The target was the putative N-acetyltransferase YedL from Alcaligenaceae.

Target sequence: METELDGRLLALRQALAISIALSTRGHPQATGMALELLDDLRSHADSTPADAPFDAPVWVQGAQDELEQISRLVRAFTQTQD

Starting binder sequence: SEELEEEIRALREQLEANRRYFEGAYRELLEEIRRTPGDSERARELREQARELFEYGVREELELARRLIEVIRRAAEESS

Computed backbone of the complex, before any changes:
Amino acid sequence: METELDGRLLALRQALAISIALSTRGHPQATGMALELLDDLRSHADSTPADAPFDAPVWVQGAQDELEQISRLVRAFTQTQD
Amino acid sequence: SEELEEEIRALREQLEANRRYFEGAYRELLEEIRRTPGDSERARELREQARELFEYGVREELELARRLIEVIRRAAEESS
Repeated sequence: METELDGRLLALRQALAISIALSTRGHPQATGMALELLDDLRSHADSTPADAPFDAPVWVQGAQDELEQISRLVRAFTQTQD
Repeated sequence: SEELEEEIRALREQLEANRRYFEGAYRELLEEIRRTPGDSERARELREQARELFEYGVREELELARRLIEVIRRAAEESS
């Protein structure tokens, strides 16, 4: 079931991705740095070691999923601007 | 601007330094856990510390990344 919080988060995800794409429009190096950072954060934070003595925290998994969605949207908005 | 470009460089260096710090501290805790009897109170405390250290490191990295994205956007807007 979707909640009011889910709707707010979806709207913020879209707005943030649009903001990044528009503010870096015409500067592919800046867009590339932002995308590299988002991908790097996702891969680093998602890499709980296989021998970890704890289960991966749910909020970390959620943050990693959100970073991936933001990155995909930024790429989509940037490519359609071409 | 030259000032924003320096800020980007400084934040990238801080992000990498934070990663090295937390990775090292985390590895030390894992080694201590390996040397500790698994059903002991100390082992339980160490596992909780490892989880807390991991979560704290993720929070710090996300905050630095937030600042870095903001500076990147400002630098691009100034160049327009």

All structures and binding effects described here were predicted by computation, and none was measured.

The first trial gave the binder valine in place of Arg19, serine in place of Ala65 and glutamine in place of Ser80. On the target, Arg19 had formed a salt bridge with Asp40 and touched His44, Ala65 had rested against Leu37 and Leu41, and Ser80 had hydrogen-bonded to His27. Predicted affinity fell sharply. No reliable binding mode emerged, perhaps because a charge pair was removed and a nonpolar contact made polar.

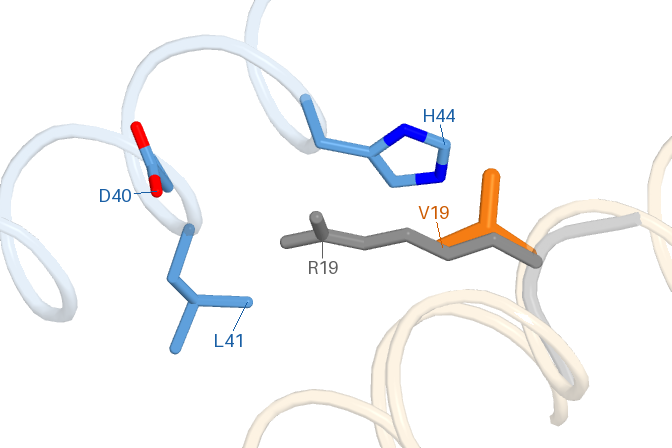
Valine in place of Arg19 near target Asp40, Leu41 and His44, with the old side chain gray, the new one orange and target residues blue. Here and below, any dashes link polar atoms that lie close in one sampled model; only those that persist from model to model count as bonds in the text.

Trial 2 put tryptophan in place of both Ala50 and Phe54 of the binder, and phenylalanine in place of Arg59. The original residues had together covered the target's Phe54, Pro57, Trp59 and Val60. The result was a large predicted loss. The binder could not be placed with confidence, and the added rings may have crowded this patch.

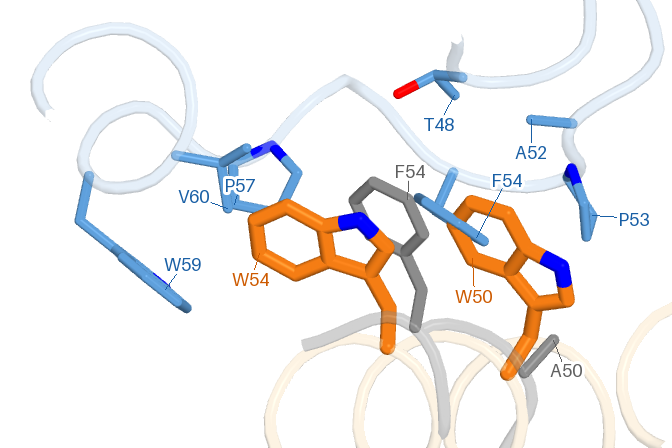
Tryptophan in place of binder Phe54 and Ala50, overlaid on the earlier pose near target Phe54, Pro57 and Val60.

In trial 3, glutamate stood in place of Arg51, valine in place of Ile72 and alanine in place of Ser80. Arg51 had touched target Phe54, Ile72 target Ala30 and Met33, and Ser80 target His27. These mutations were expected to hurt badly. The complex became uncertain, so looser packing by the shorter valine remained only a possibility.

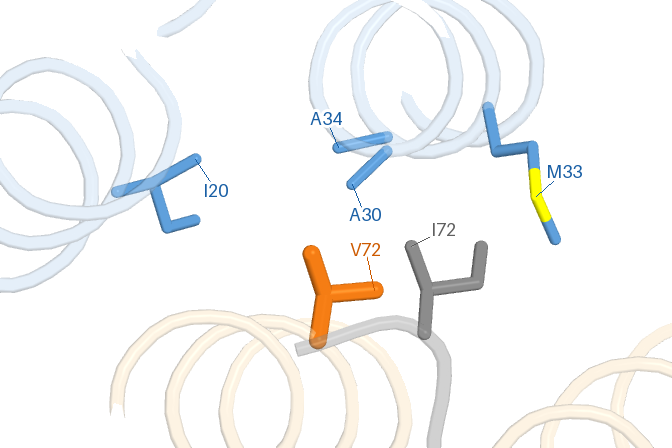
Valine in place of Ile72 near target Ala30 and Met33.

Trial 4 introduced asparagine in place of Glu61 and alanine in place of both Ser79 and Ser80. Glu61 had lain against target Leu41 and hydrogen-bonded to target His44, while the serines adjoined target His27. Predicted affinity fell. These contacts faded, and the Arg19 salt bridge and Ala65 packing disappeared, although the binder's first helix gained contact with target Ala30 and Met33. Asparagine was plausibly too short to substitute for glutamate.

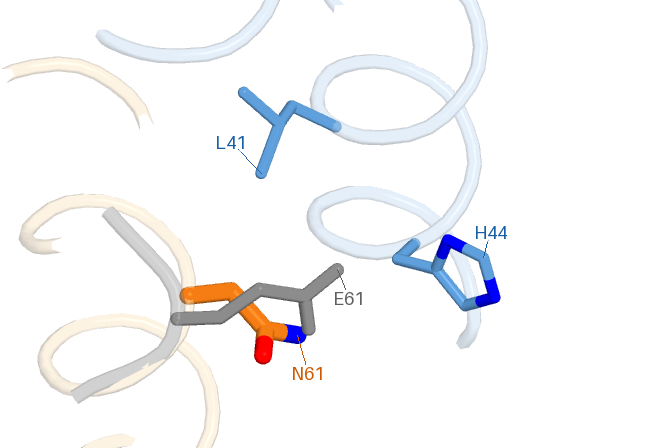
Asparagine in place of Glu61 near target Leu41 and His44.

Trial 5 combined asparagine in place of Arg19, phenylalanine in place of Arg51 and tryptophan in place of Ala65. Their target partners had included Asp40, Phe54 and Leu41, respectively. The set was predicted to be strongly deleterious. No dependable complex was obtained; the missing positive charge at 19 or the bulk at 65 could have contributed.

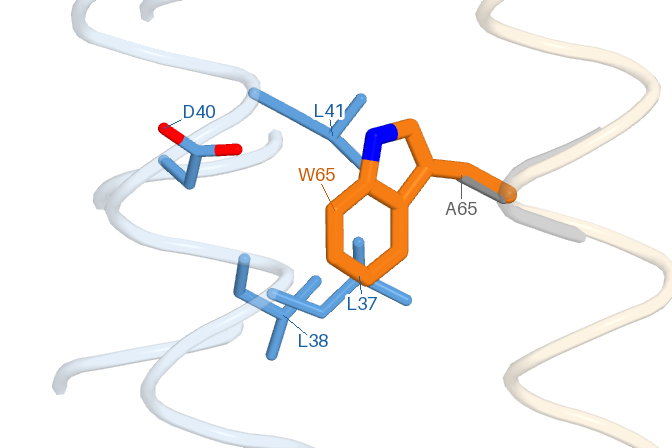
Tryptophan in place of Ala65, overlaid on the earlier pose near target Leu37 and Leu41.

Trial 6 placed tyrosine in place of binder Phe54, leucine in place of Ile69 and aspartate in place of Ser79. On the target, the phenylalanine had contacted Phe54, Pro57 and Val60, the isoleucine Ile20, Leu37 and Leu38, and the serine, faintly, His27. This was a predicted gain, and the variant replaced the starting design as the incumbent. Tyr54 kept the ring contacts and added a hydrogen bond to target Thr48. Leu69 met target Ile20 and Ala34, and Asp79 leaned on target His27, which lost its bond to binder Ser80. Adding a polar bond without sacrificing aromatic packing may have helped, though no mutation was isolated.

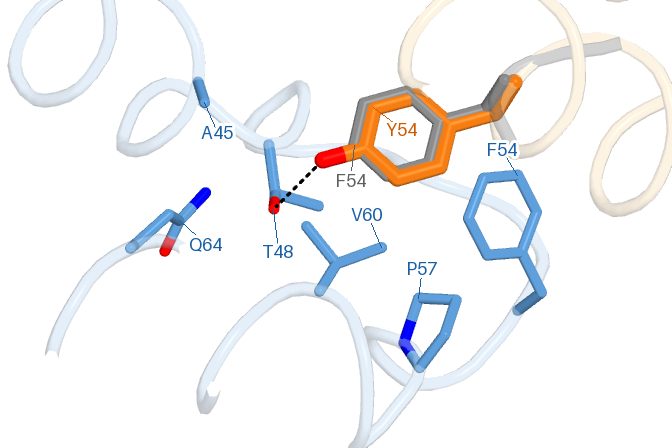
Tyrosine in place of binder Phe54 near target Thr48, Phe54, Pro57 and Val60.

Trial 7 tested serine in place of Glu23, methionine in place of Arg51 and leucine in place of Ala76. Glu23 had lacked a lasting partner, Arg51 had touched target Phe54, and Ala76 had sat against target Thr24 and His27. A large predicted loss followed. The binding mode was unresolved, possibly because leucine needed more room than position 76 offered.

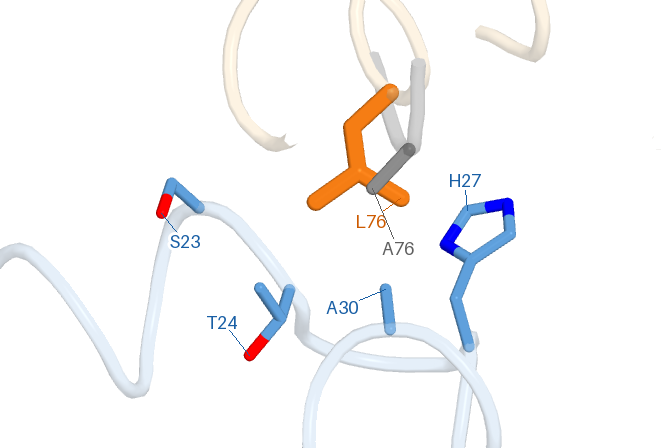
Leucine in place of Ala76, overlaid on the earlier pose near target Thr24 and His27.

Trial 8 brought alanine in place of Glu28, leucine in place of both Arg51 and Arg73, and tyrosine in place of Ala75. Arg51 had contacted target Phe54, and Arg73 had hydrogen-bonded to target Ser19 and Ser23; the others had no regular partners. The combination was expected to help and became the incumbent. Leu51 spanned target Phe54 and Pro57, Leu73 met target Ile20, and Tyr75 bonded to target Gln29 while covering target Met33. Ala28 stayed out of contact. Elsewhere, binder Ile8 reached target Met33 and binder Ile72 reached target Ala34, while binder Ala65 left target Leu37. Broader hydrophobic coverage probably outweighed the lost hydrogen bonds.

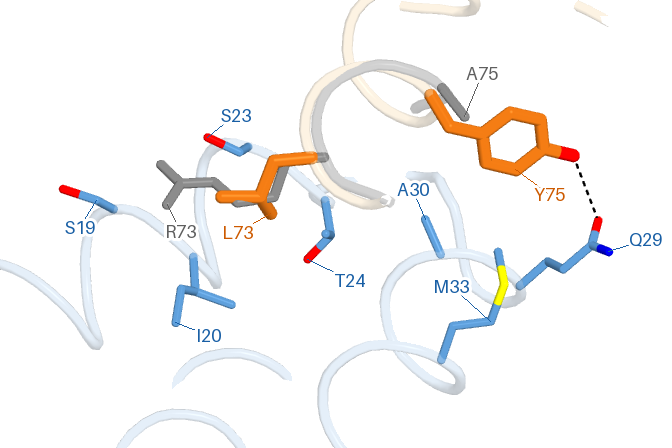
Leucine in place of Arg73 and tyrosine in place of Ala75 near target Ile20, Gln29 and Met33.

In trial 9, the binder received methionine in place of Ile8, valine in place of Glu55 and aspartate in place of Ala76. On the target, Ile8 had touched Met33, Glu55 had contacted Pro57 and hydrogen-bonded to Trp59, and Ala76 had adjoined Thr24 and His27. Predicted affinity fell steeply, and no credible arrangement remained. Valine could not supply the side-chain hydrogen bond, and aspartate may have fitted poorly at 76.

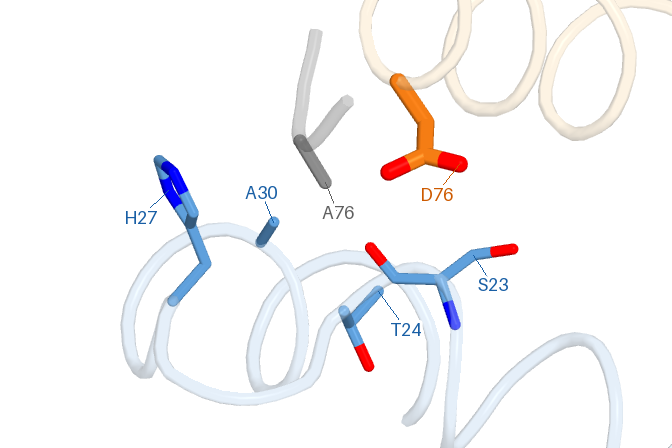
Aspartate in place of Ala76, overlaid on the earlier pose near target Thr24 and His27.

Trial 10 used glutamate in place of both Arg12 and Ala76, and phenylalanine in place of Tyr54. Arg12 had paired with target Glu36 and touched target Met33, Ala76 had met target Thr24 and His27, and Tyr54 had covered target Pro49, Phe54, Pro57 and Val60. The mutations were predicted to be highly deleterious. The interface was again undefined, as with the earlier replacements of Ala76, suggesting a size limit there.

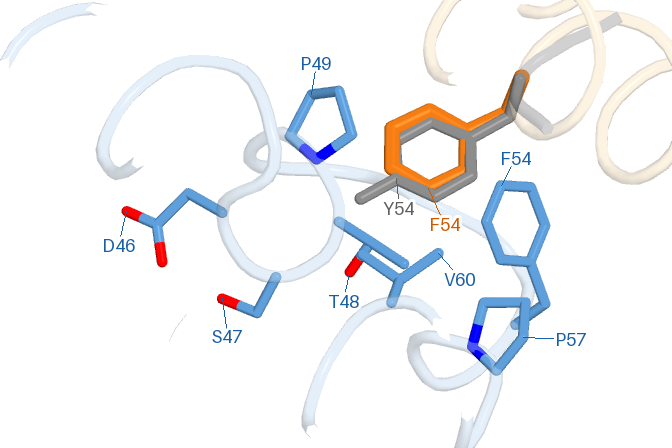
Phenylalanine in place of Tyr54 near target Thr48, Pro49, Phe54 and Pro57.

Trial 11 had glutamate in place of Arg12, phenylalanine in place of Tyr26 and tyrosine in place of Leu62. Arg12 had engaged target Met33 and Glu36, Tyr26 had lain on target Pro49 and Phe54, and Leu62 had grazed target Leu67. Predicted affinity rose, and all three mutations entered the incumbent. Phe26 additionally reached target Ala52, and Tyr62 settled against target Ala63 and Leu67, although binder Val58 lost target Val60. Glu12 made no lasting contact, so the salt bridge appeared dispensable, with the new aromatic packing a likely compensation.

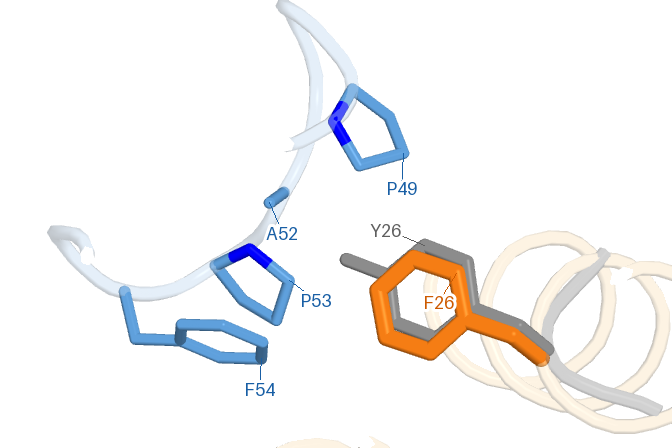
Phenylalanine in place of Tyr26 near target Pro49, Ala52 and Phe54.

Trial 12 set valine in place of Ile8, asparagine in place of Leu30, leucine in place of Arg47 and methionine in place of Leu51. Ile8 had touched target Met33, Leu30 and Arg47 target Pro53, and Leu51 target Phe54 and Pro57. The predicted loss was large. Leu47 and Met51 preserved their positions' contacts, but Val8 and Asn30 only brushed the target, and binder Leu73 lost target Ile20 and Ser23. Packing seemed to have loosened at both ends of the interface.

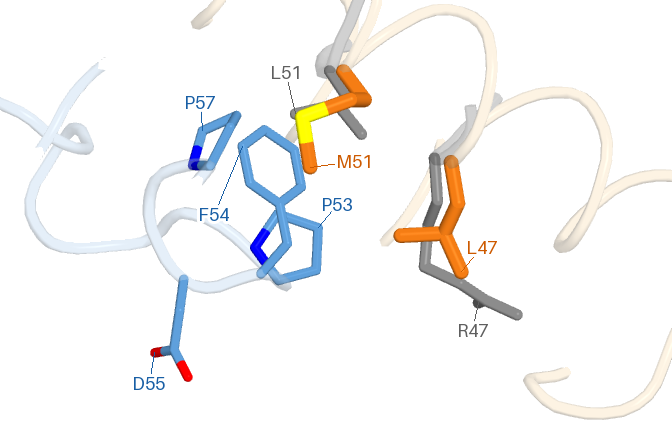
Methionine in place of Leu51 and leucine in place of Arg47 near target Pro53, Phe54 and Pro57.

Trial 13 examined methionine in place of Phe26, lysine in place of Arg34 and asparagine in place of Glu61. Phe26 had covered target Pro49, Ala52 and Phe54, Glu61 had engaged target Leu41 and His44, and Arg34 had no stable partner. The changes were expected to hurt. Met26 retained only target Pro49, and Asn61 lost the bond to target His44. A new salt bridge from Lys34 to target Asp51 apparently could not compensate.

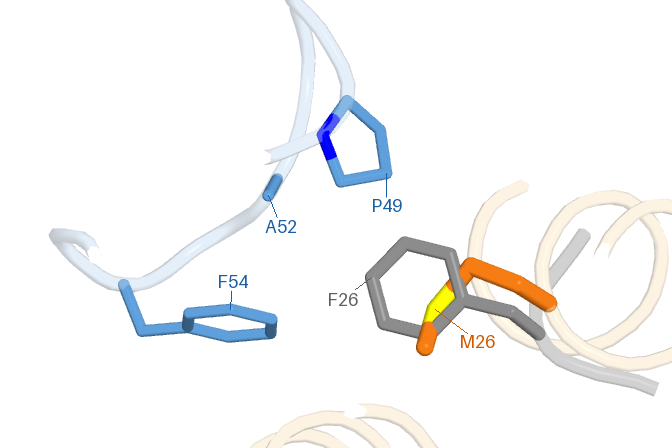
Methionine in place of Phe26 near target Pro49, Ala52 and Phe54.

Trial 14 joined methionine in place of Phe26 with tyrosine in place of Ala65, serine in place of Leu73 and leucine in place of Tyr75. On the target, Phe26 had covered the Pro49 loop, Ala65 had touched Leu41, Leu73 had met Ile20 and Ser23, and Tyr75 had met His27 and Met33. Predicted affinity fell markedly. Tyr65 gained packing and a hydrogen bond to target Asp40, and Ser73 bonded to target Ser23, but Met26 and Leu75 scarcely reached the target, and binder Glu61 left target Leu41. The lost packing probably mattered more than the new bonds.

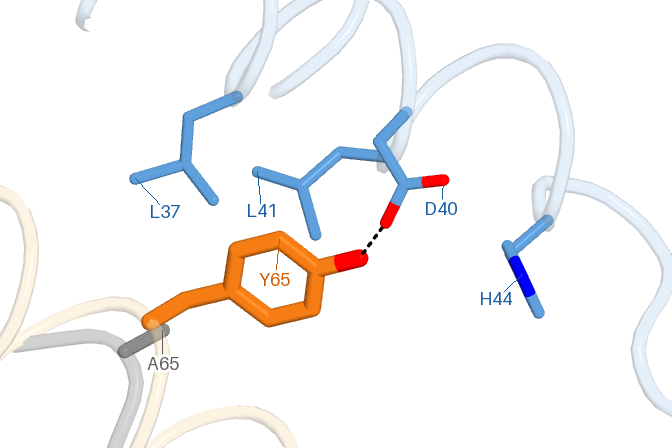
Tyrosine in place of Ala65 near target Leu37, Asp40 and Leu41.

Trial 15 carried leucine in place of Phe26, arginine in place of Leu30, threonine in place of Ile33 and valine in place of Leu73. The first three had faced the target loop from Pro49 to Phe54, Ile33 only marginally, while Leu73 had touched target Ile20 and Ser23. The set was predicted to be deleterious. Leu26 kept only target Phe54, Arg30 shifted from target Pro53 to Asp51, Thr33 stayed marginal, and Val73 lost target Ile20. Thinner nonpolar coverage at these positions was a likely cause, despite added contacts from binder Ala50 and Val58.

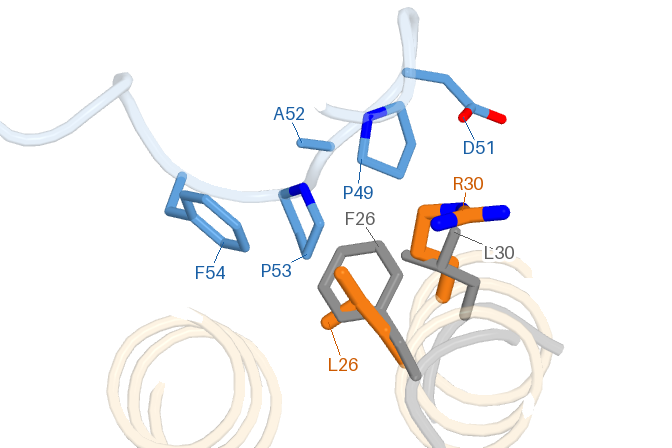
Leucine in place of Phe26 and arginine in place of Leu30 near target Asp51, Pro53 and Phe54.

Trial 16 put asparagine in place of Leu15, tryptophan in place of Ile33 and serine in place of Asp79. Leu15 had skimmed target Leu37 and Asp40, Ile33 had grazed target Pro53, and Asp79 had hydrogen-bonded to target His27. A predicted loss resulted. Trp33 rested on target Pro53, but Ser79 lost the hydrogen bond, and binder Glu61 came close to the likewise negative target Asp40. Either of the latter changes could have been costly.

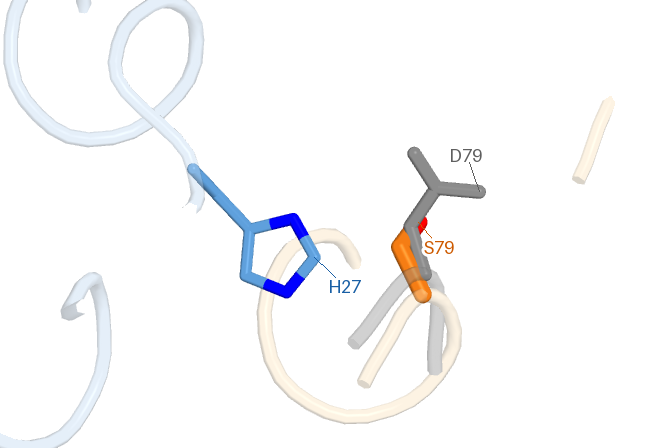
Serine in place of Asp79 near target His27.

Trial 17 introduced glycine in place of Arg47, phenylalanine in place of Ala65 and asparagine in place of Asp79, which had contacted target Pro53, Leu41 and His27, respectively. This was expected to hurt severely. No trustworthy complex emerged to explain it, although glycine tends to destabilize helices and the ring at 65 may have disturbed neighboring contacts.

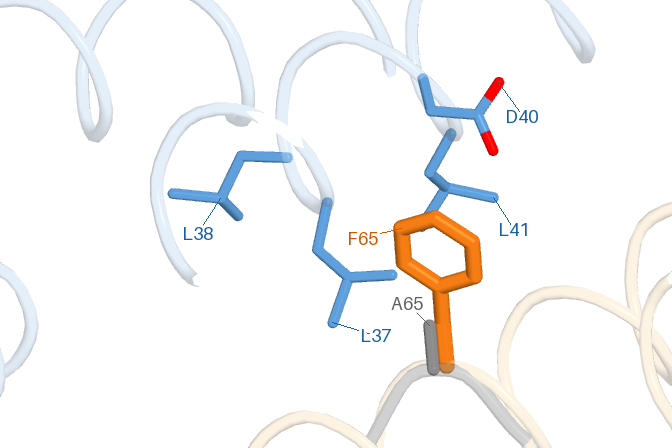
Phenylalanine in place of Ala65 near target Leu37 and Leu41.

Trial 18 tested alanine in place of Leu15, glycine in place of Ala50 and lysine in place of Glu55. Leu15 had lightly touched target Leu37 and Asp40, and Ala50 target Pro53 and Phe54, whereas Glu55 had contacted target Pro57 and bonded to target Trp59. The outcome was a large predicted loss, with the binder's placement uncertain. Charge reversal at 55 and a more flexible helix were both plausible causes.

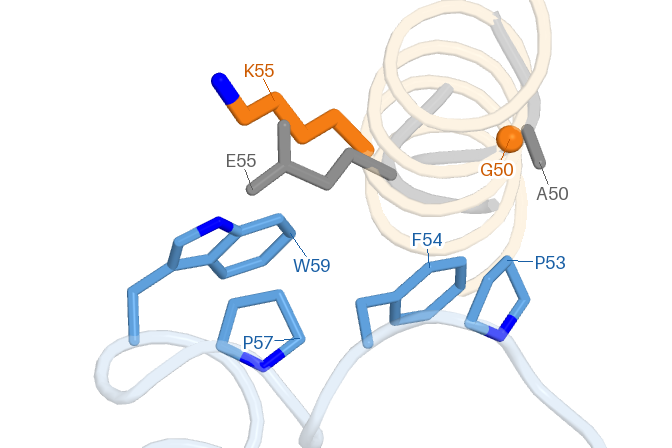
Lysine in place of Glu55 and glycine in place of Ala50, overlaid on the earlier pose near target Phe54, Pro57 and Trp59.

The best design was therefore that of trial 11, which also carried the mutations of trials 6 and 8. It represented a large predicted gain over the start, and its interface was modelled with confidence.

Final binder sequence: SEELEEEIRALEEQLEANRRYFEGAFRALLEEIRRTPGDSERARELREQALELYEYGVREEYELARRLLEVILRYAEEDS

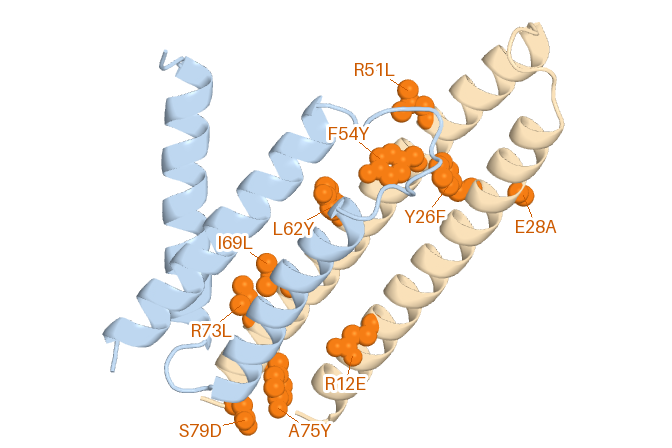
The final complex, with the target pale blue, the binder pale orange and side chains differing from the start as orange spheres.

Overall, the predictions favored a helical binder with a long, mostly nonpolar face, although grouped mutations left each position's contribution an inference. At one end, binder Phe26, Leu30, Leu51 and Tyr54 covered the target loop from Pro49 to Pro57, with Tyr54 also bonding to target Thr48 and the backbone of target Ala45. Centrally, an aromatic residue at 62 reached target Ala63 and Leu67. At the other end, binder Ile8, Leu69, Ile72, Leu73 and Tyr75 supplied large hydrophobic side chains around target Ile20 and Met33. The favored polar links ran from binder Arg19, Glu55, Glu61 and Asp79 to target Asp40, Trp59, His44 and His27, respectively.

The predictions also favored keeping alanine at binder positions 65 and 76, where every replacement accompanied a large loss. They weighed against nonaromatic residues at 26, polar ones at 30, smaller ones than leucine at 73, glycine within the second helix, and new polar contacts obtained at the expense of established packing.